Binder design against small nuclear ribonucleoprotein Sm D2

Target, Sm D2: MSLLNKPKSEMTPEELQKREEEEFNTGPLSVLTQSVKNNTQVLINCRNNKKLLGRVKAFDRHCNMVLENVKEMWTEVPKSGKGKKKSKPVNKDRYISKMFLRRDSVIMVLRNPLIAGK

Starting binder, a minibinder: DDEEIEEFVERLLEENFSEERKKEIRKIDFSSIFKEFEPDPSSIIAEPGSPWVLVKDKKGGEIMFLREN

Co-folded model of the target and the binder:
């Protein structure tokens, strides 16, 4: 029987700990749990139109997280000095060894078992 | 194809997100995602009260979306 169906006011301290574990392992946050457990990468779409590819070192229930070995990716449209048409987007990236990512910047987190982290 | 992607996005966004969040999700390049992710529409999990929506693909990948800031 899942502890997620039981009111917290009726739980012992031990049951509360197990509920938290069940929530992290079976709920939506399991995406982050699996990255930490399996050292696998996640792809994160952020509100500033940047994507982050990295490993989750730590996170909390609000989806604030510490990331490691991050490839930050975005596109830029070069300014066109003479012609305003035909400006092709240019892909940019940079490496960030460690960063803190606030929940309010996160739109989507994708984990694909075929992506990185042998 | 583009119609399948649009149908999936509309089903995802139905009653699951705030209007601000819907605008942000529509900006995501789903065409690029669908090249490597084959979503199972029946796997969309959006429980009441949860701040998250979970989608699984047919190959074992997972996506979580934040409903609100």
């Amino acid at each position: 029987m899942s502890l997620l169906n039981k009111p917290k006011s009726e739980m012992t301290p031990e049951e509360l700990q197990k509920r938290e574990e069940e929530e992290f392992n079976t709920g939506p946050l399991s995406v982050l749990t699996q990255s930490v457990k399996n050292n696998t990468q996640v792809l994160i779409n952020c509100r500033n139109n940047k994507k982050l590819l990295g490993r989750v070192k730590a996170f909390d229930r609000h989806c604030n997280m510490v990331l490691e070995n991050v490839k930050e990716m975005w596109t830029e449209v070069p300014k066109s000095g003479k012609g305003k048409k035909k400006s092709k987007p240019v892909n940019k990236d940079r490496y960030i060894s460690k960063m803190f990512l606030r929940r309010d910047s996160v739109i989507m987190v994708l984990r694909n078992p075929l992506i990185a982290g042998k | 194809d583009d119609e399948e992607i649009e149908e999936f996005v509309e089903r995802l966004l139905e009653e699951n997100f705030s209007e601000e969040r819907k605008k942000e999700i529509r900006k995501i390049d789903f065409s690029s995602i669908f090249k490597e992710f084959e979503p199972d529409p029946s796997s969309i999990i959006a429980e009441p009260g949860s701040p998250w929506v979970l989608v699984k693909d047919k190959k074992g990948g997972e996506i979580m979306f934040l409903r609100e800031n």

All structures and binding changes here are computed predictions, not experimental observations.

Q: Trial 1 is I25V/I63L/E68K/N69Y. The binder's strand residue I63 rests on target M108 and L110, helical I25 grazes target I107, and in the tail E68 brushes target R103 while N69 hydrogen-bonds to target R47. Is this variant predicted to be a stronger binder?

A: No, it's predicted to be far weaker, with no reliable placement on the target. K68 may be repelled by the nearby arginines, though any of the replacements could contribute.

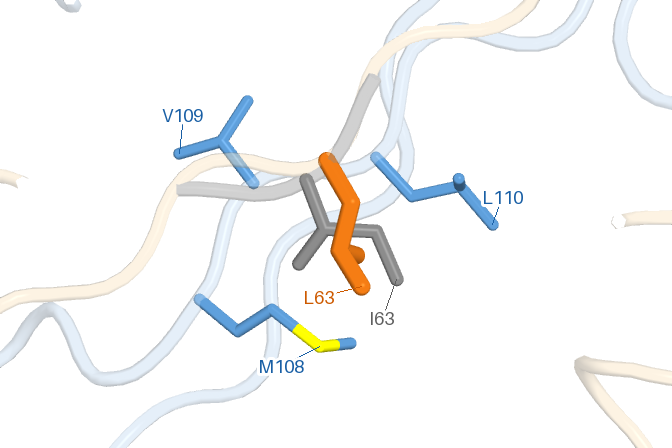
I63L beside target M108, V109 and L110, with the old side chain gray, the new one orange and target residues blue. The close-ups each come from a single predicted structure, whose polar contacts are dashed; the text follows the consensus of the predictions, so the two can differ.

Q: Trial 2 is I25T/L66F. Binder I25 lightly touches target I107, while L66, on the second strand, leans on target V106 and pairs its backbone with I107. Is this an upgrade?

A: No, a predicted downgrade, and the binding geometry becomes uncertain. Phenylalanine may be too bulky here, or threonine may weaken the binder's second helix.

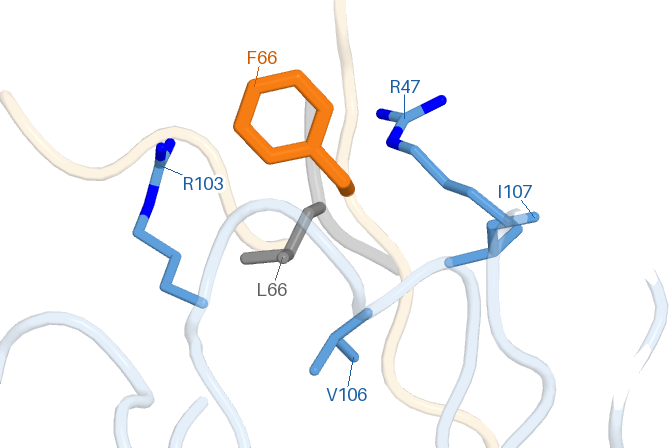
L66F with target R47, R103, V106 and I107.

Q: In trial 3, binder F37, in the third helix, lies against target L110. Strand residue M64 contacts target L29, V31 and V109 and shares backbone hydrogen bonding with V109. How does F37I/M64E look for binding?

A: Very poor; predicted binding deteriorates sharply and no convincing complex forms. Burying glutamate among hydrophobic side chains is probably costly, and the smaller I37 may add to the loss.

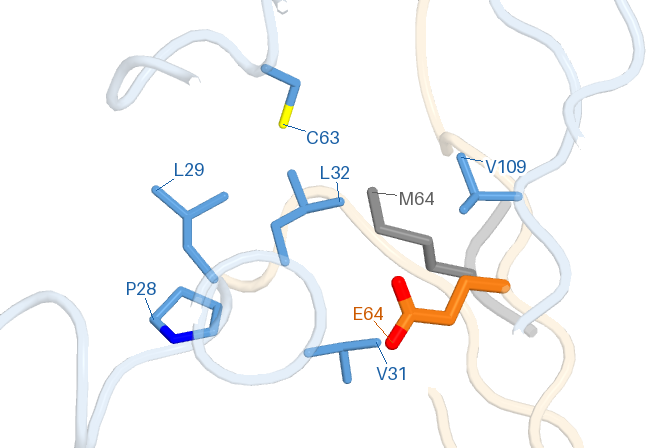
M64E with target P28, L29, V31, L32, C63 and V109.

Q: Binder E24, in the second helix, lies against target I107 and forms a salt bridge with R47. Binder I63, M64 and L66 cover hydrophobic residues along the target's strand. What happens to binding if we go with E24F/I63K/M64Q/L66Q in trial 4?

A: Predicted binding gets much weaker, with no trustworthy pose. Phenylalanine cannot form the salt bridge, and the polar replacements likely strip the binder's strand of its hydrophobic grip.

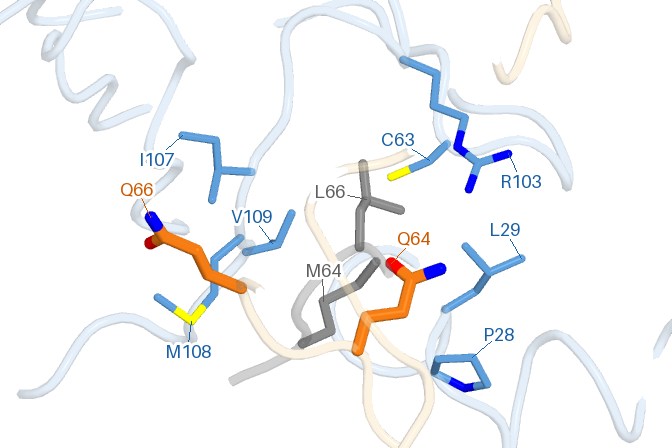
M64Q and L66Q with nearby target residues, including L29, I107, M108 and V109.

Q: Trial 5 is E20Q/E36D, at helical binder positions that only skim target R47 and N112, respectively. Does this variant bind the target more tightly than the running best?

A: No, predicted binding is essentially unchanged, and the starting design stays. Q20 still skims R47, and D36 makes a backbone hydrogen bond with N112, apparently too peripheral to matter.

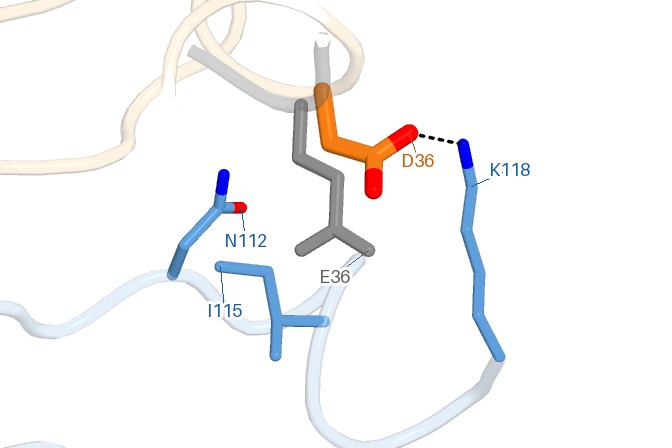
E36D with target N112, I115 and K118.

Q: Trial 6 is F65L/L66N. On the binder's second strand, F65 sits against target M108, and L66 touches target V106 while pairing with the I107 backbone. Is this variant a stronger binder?

A: Yes, it's predicted to be stronger, and it becomes the running best. L65 keeps the M108 contact. N66 retains the backbone pairing, nestles against I107 and hydrogen-bonds to the V106 backbone. Binder W52 trades target L29 for R103 and V106, and binder M64 reaches target L32. Asparagine's amide can satisfy exposed backbone groups as leucine cannot, which may explain the gain, although L65 could share the credit.

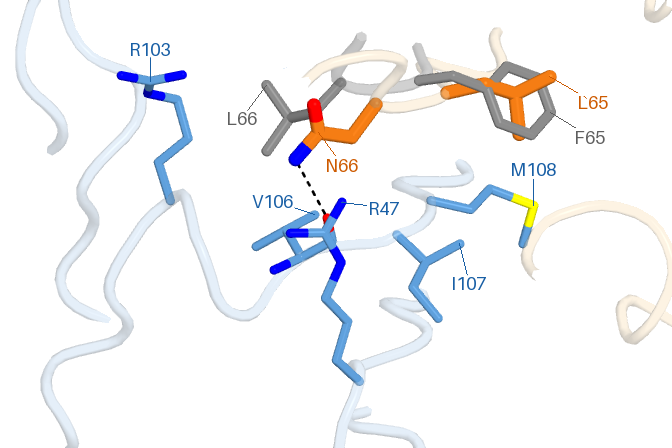
L66N and F65L with target R47, R103, V106, I107 and M108.

Q: Trial 7 is E3K/L65F/N66L/E68D. Binder E3, in the first helix, has no lasting target contact, L65 meets target M108, and N66 bonds to the target backbone. E68 now has a salt bridge with target R103 and a backbone hydrogen bond with R47. Is this an upgrade?

A: No, a downgrade in the prediction. F65 still meets M108, but L66 lacks the side-chain hydrogen bond to V106, and the shorter D68 only grazes R103. Binder E20 gains a salt bridge with R47 and binder R21 a hydrogen bond to V106, but these seem not to make up for the losses.

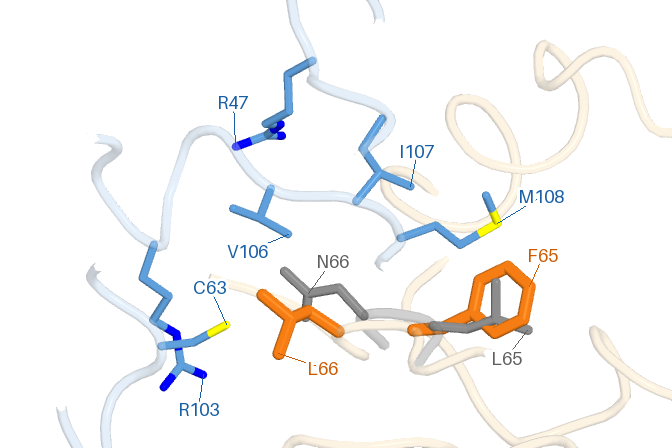
N66L and L65F with target residues including R103, V106, I107 and M108.

Q: In trial 8, binder I33 on the third helix and L65 on the second strand both press against target M108. How does I33L/L65D look for binding?

A: Very poor; predicted binding falls steeply, and the binder finds no dependable position. Methionine suits hydrophobic neighbours, so the charged D65 is the likelier cause, though L33 is not tested alone.

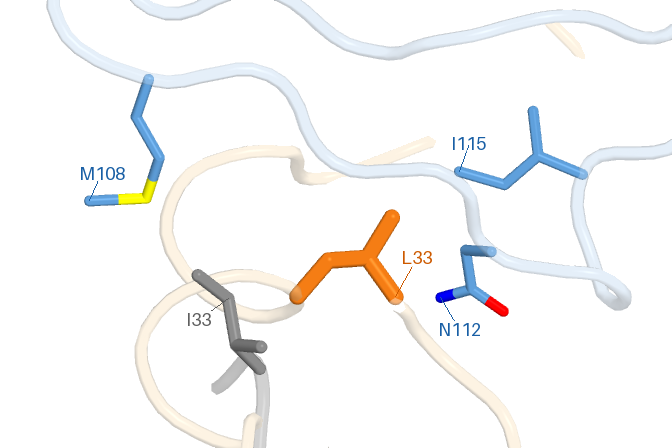
I33L with target M108, N112 and I115.

Q: Binder E24 and E68 form salt bridges with target R47 and R103, respectively. What happens to binding if we go with E24D/E68L in trial 9?

A: It is predicted to get much weaker. D24 keeps both the R47 salt bridge and the contact with target I107, whereas L68 merely brushes the arginines. This points to the loss of glutamate at 68, without ruling out a cost from aspartate, which is less favorable in helices.

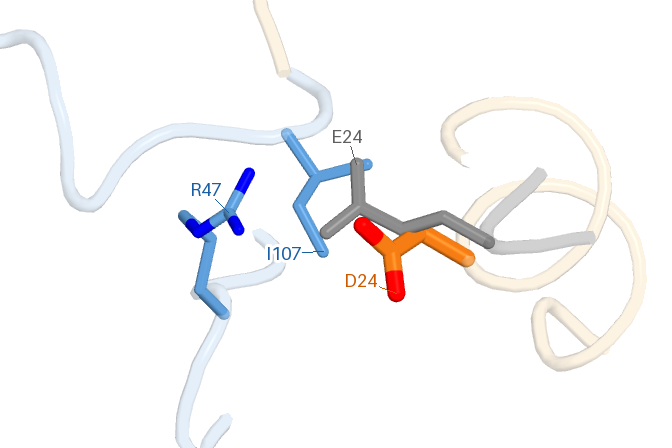
E24D with target R47 and I107.

Q: Trial 10 is I33A/E68D. Binder I33 covers target M108, and E68 holds target R47 and R103. Does this variant bind the target more tightly than the running best?

A: No; predicted binding is far weaker, and the pose is unresolved. Alanine probably leaves a gap beside M108, while aspartate may fall short of R103, as in trial 7.

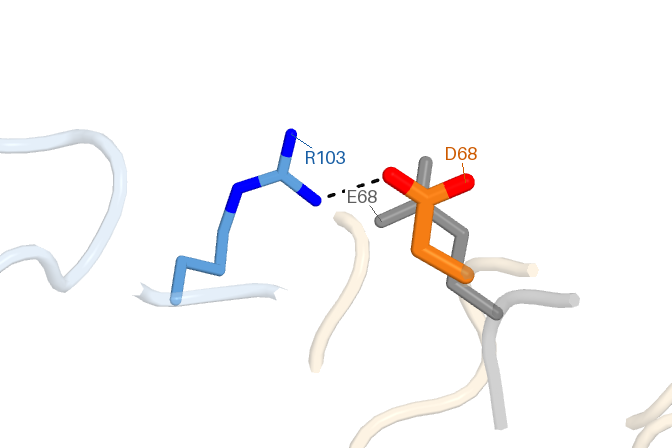
E68D with target R103.

Q: Trial 11 is D1G/F30L/E38Q/K59Q. Binder F30 is in the third helix, the others are in loops, and none touches the target steadily. Is this variant a stronger binder?

A: Yes, stronger in the prediction, and all these replacements carry forward. L30 lightly meets target M108 and Q59 target L114, while G1 and Q38 make no steady contact. Binder I28 gains contacts with target N45 and I107, and binder F37 settles back against target L110. The binder's helices may seat better, but no single replacement can be credited.

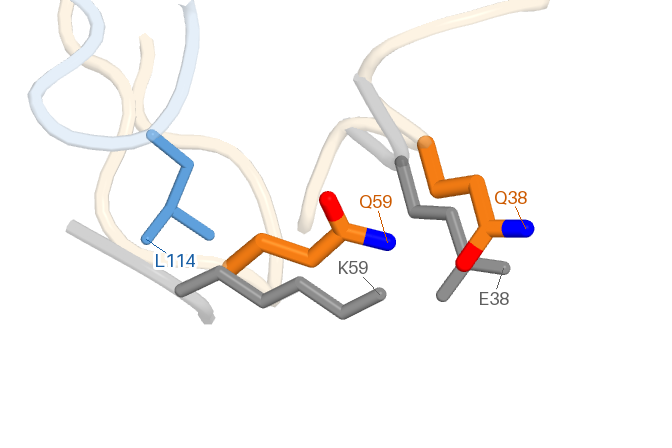
K59Q and E38Q with target L114.

Q: Trial 12 is V9F/L12F, at positions in the binder's first helix that make no sustained target contact. Is this an upgrade?

A: No, a large predicted downgrade. Neither phenylalanine engages the target. Binder I45, W52 and L54 gain contacts with target P28, L29 and V31, respectively, but M64 loses target L32 and E68 loses its salt bridge with R103. The bulky rings may distort the binder's core and shift its binding face.

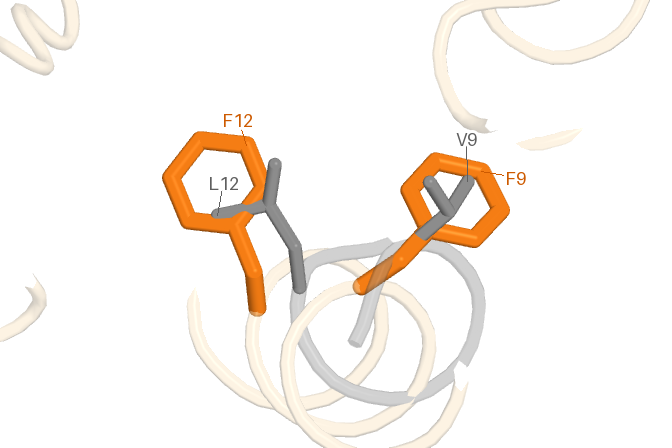
V9F and L12F, with no target residue close enough to draw.

Q: In trial 13, the binder's third helix has E36 free of steady contact and F37 against target L110. On its strand, E62 touches target V31 and holds R111 by backbone pairing and a salt bridge, while I63 covers target M108 and L110. How does E36S/F37Y/E62K/I63N look for binding?

A: Very poor; predicted binding deteriorates greatly, leaving no credible arrangement. K62 would put a positive charge beside R111, and N63 a polar group on a hydrophobic patch, both plausible causes.

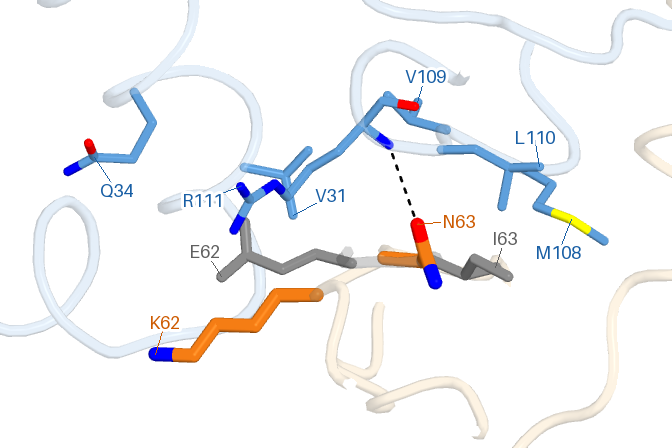
E62K and I63N with target residues including V31, M108, L110 and R111.

Q: Binder D29 and S42 lie in loops without stable target contacts. What happens to binding if we go with D29G/S42K in trial 14?

A: It is predicted to improve, making this the running best. Neither new residue engages the target, but binder N66 adds a hydrogen bond to the target R103 backbone. The effect seems indirect, perhaps through glycine easing a turn; the contacts alone do not explain it.

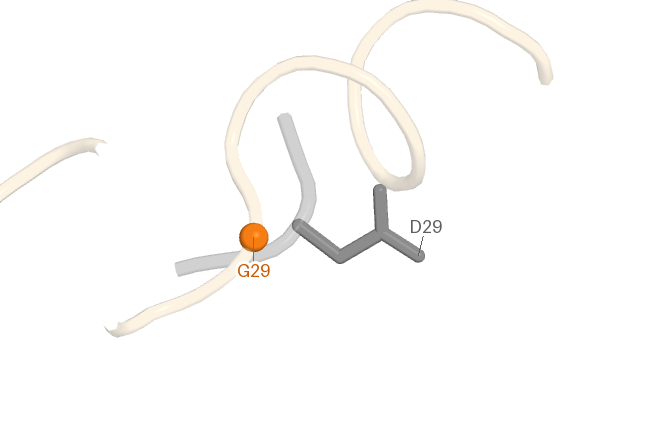
D29G, with no target residue near enough to show.

Q: Trial 15 is R11E/E20K, reversing charges in the binder's first and second helices at positions with no steady target contact in the running best. Does this variant bind the target more tightly?

A: No, computed binding is essentially unchanged, so it is not kept. Both new residues stay clear of the target. Binder E68 loses its backbone hydrogen bond with target R47, suggesting that this bond is dispensable.

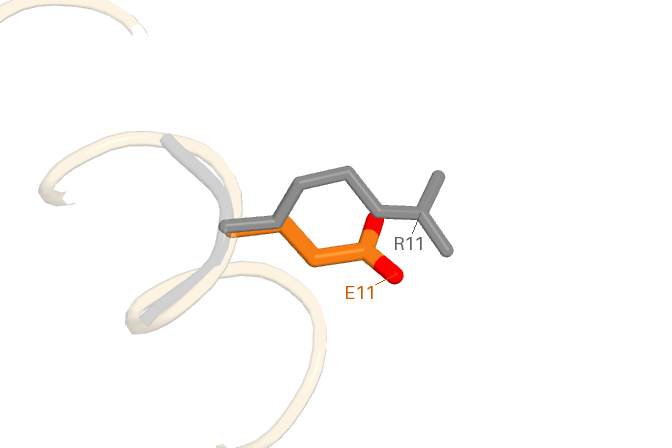
R11E, with no target residue in drawing range.

Q: Trial 16 is K27R/E62H/I63L/E68P. Binder K27, in the second helix, grazes target N49, and I63 covers target M108 and L110. Binder E62 and E68 form salt bridges with target R111 and R103, respectively. Is this variant a stronger binder?

A: No, it's predicted to be much weaker. R27 hydrogen-bonds to N49, L63 keeps its predecessor's contacts, and binder E20 pairs with target R47. However, H62 retains the backbone pairing without the salt bridge, P68 loses contact, and binder E24 slips off target I107. The lost salt bridges probably outweigh the gains.

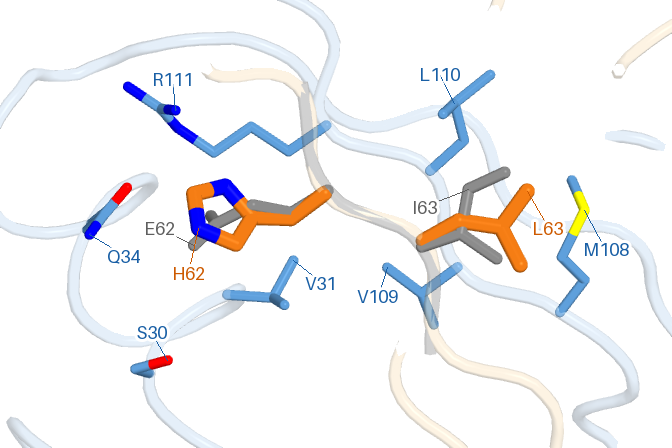
E62H and I63L with target residues including V31, M108, L110 and R111.

Q: Trial 17 is E15K/K35R, in the binder's first and third helices, where neither residue holds a target contact. Is this an upgrade?

A: No, more of a predicted sidegrade, and it is not kept. Neither new side chain engages the target, which probably explains the lack of effect.

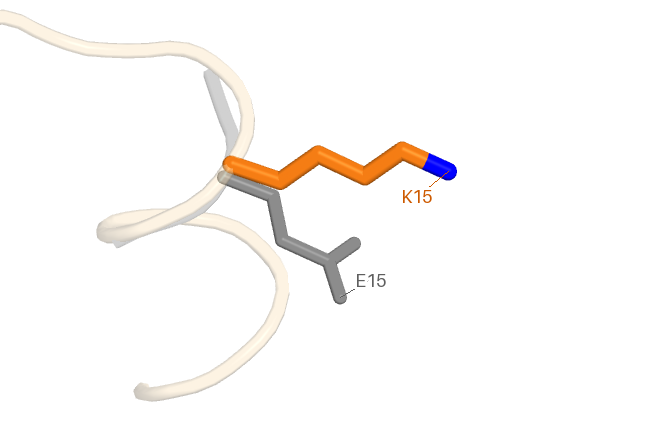
E15K, with no target residue close enough to appear.

The overall best is the trial 14 design, carrying D1G/D29G/F30L/E38Q/S42K/K59Q/F65L/L66N. It has a confidently modelled interface and is predicted to bind far better than the start.

Final binder: GDEEIEEFVERLLEENFSEERKKEIRKIGLSSIFKEFQPDPKSIIAEPGSPWVLVKDKQGGEIMLNREN

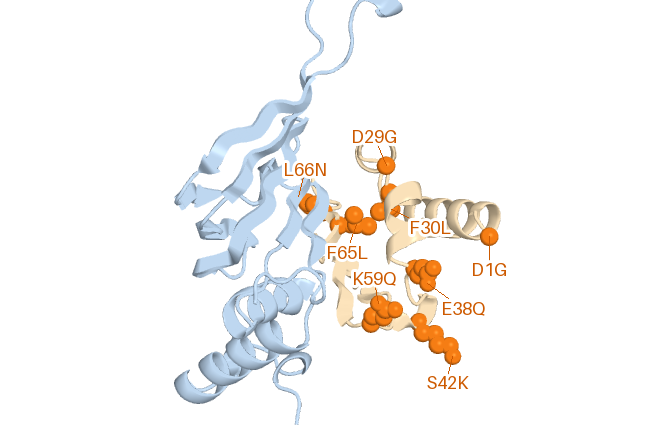
The final complex, with the target pale blue, the binder pale orange and side chains that differ from the start as orange spheres.

The predictions favor a binder strand that pairs with the target backbone at I107, V109 and R111, supported by hydrophobic side chains. Binder I63 covers target M108 and L110, with I28, I33 and L65 also surrounding M108. Binder M64 fits among target P28, V31, L32 and V109, while W52 and L54 also meet P28. At binder position 66, the favored designs carry asparagine, which bonds to the target's V106 and R103 backbone.

Around this core, the predictions favor glutamates at binder positions 24, 62 and 68, facing target R47, R111 and R103. They disfavor polar or charged side chains at 63 to 65, loss or shortening of those glutamates, and bulky rings at 9 and 12, although all of this evidence comes from combined replacements. Charge changes at binder positions 11, 15 and 20 appear to matter little.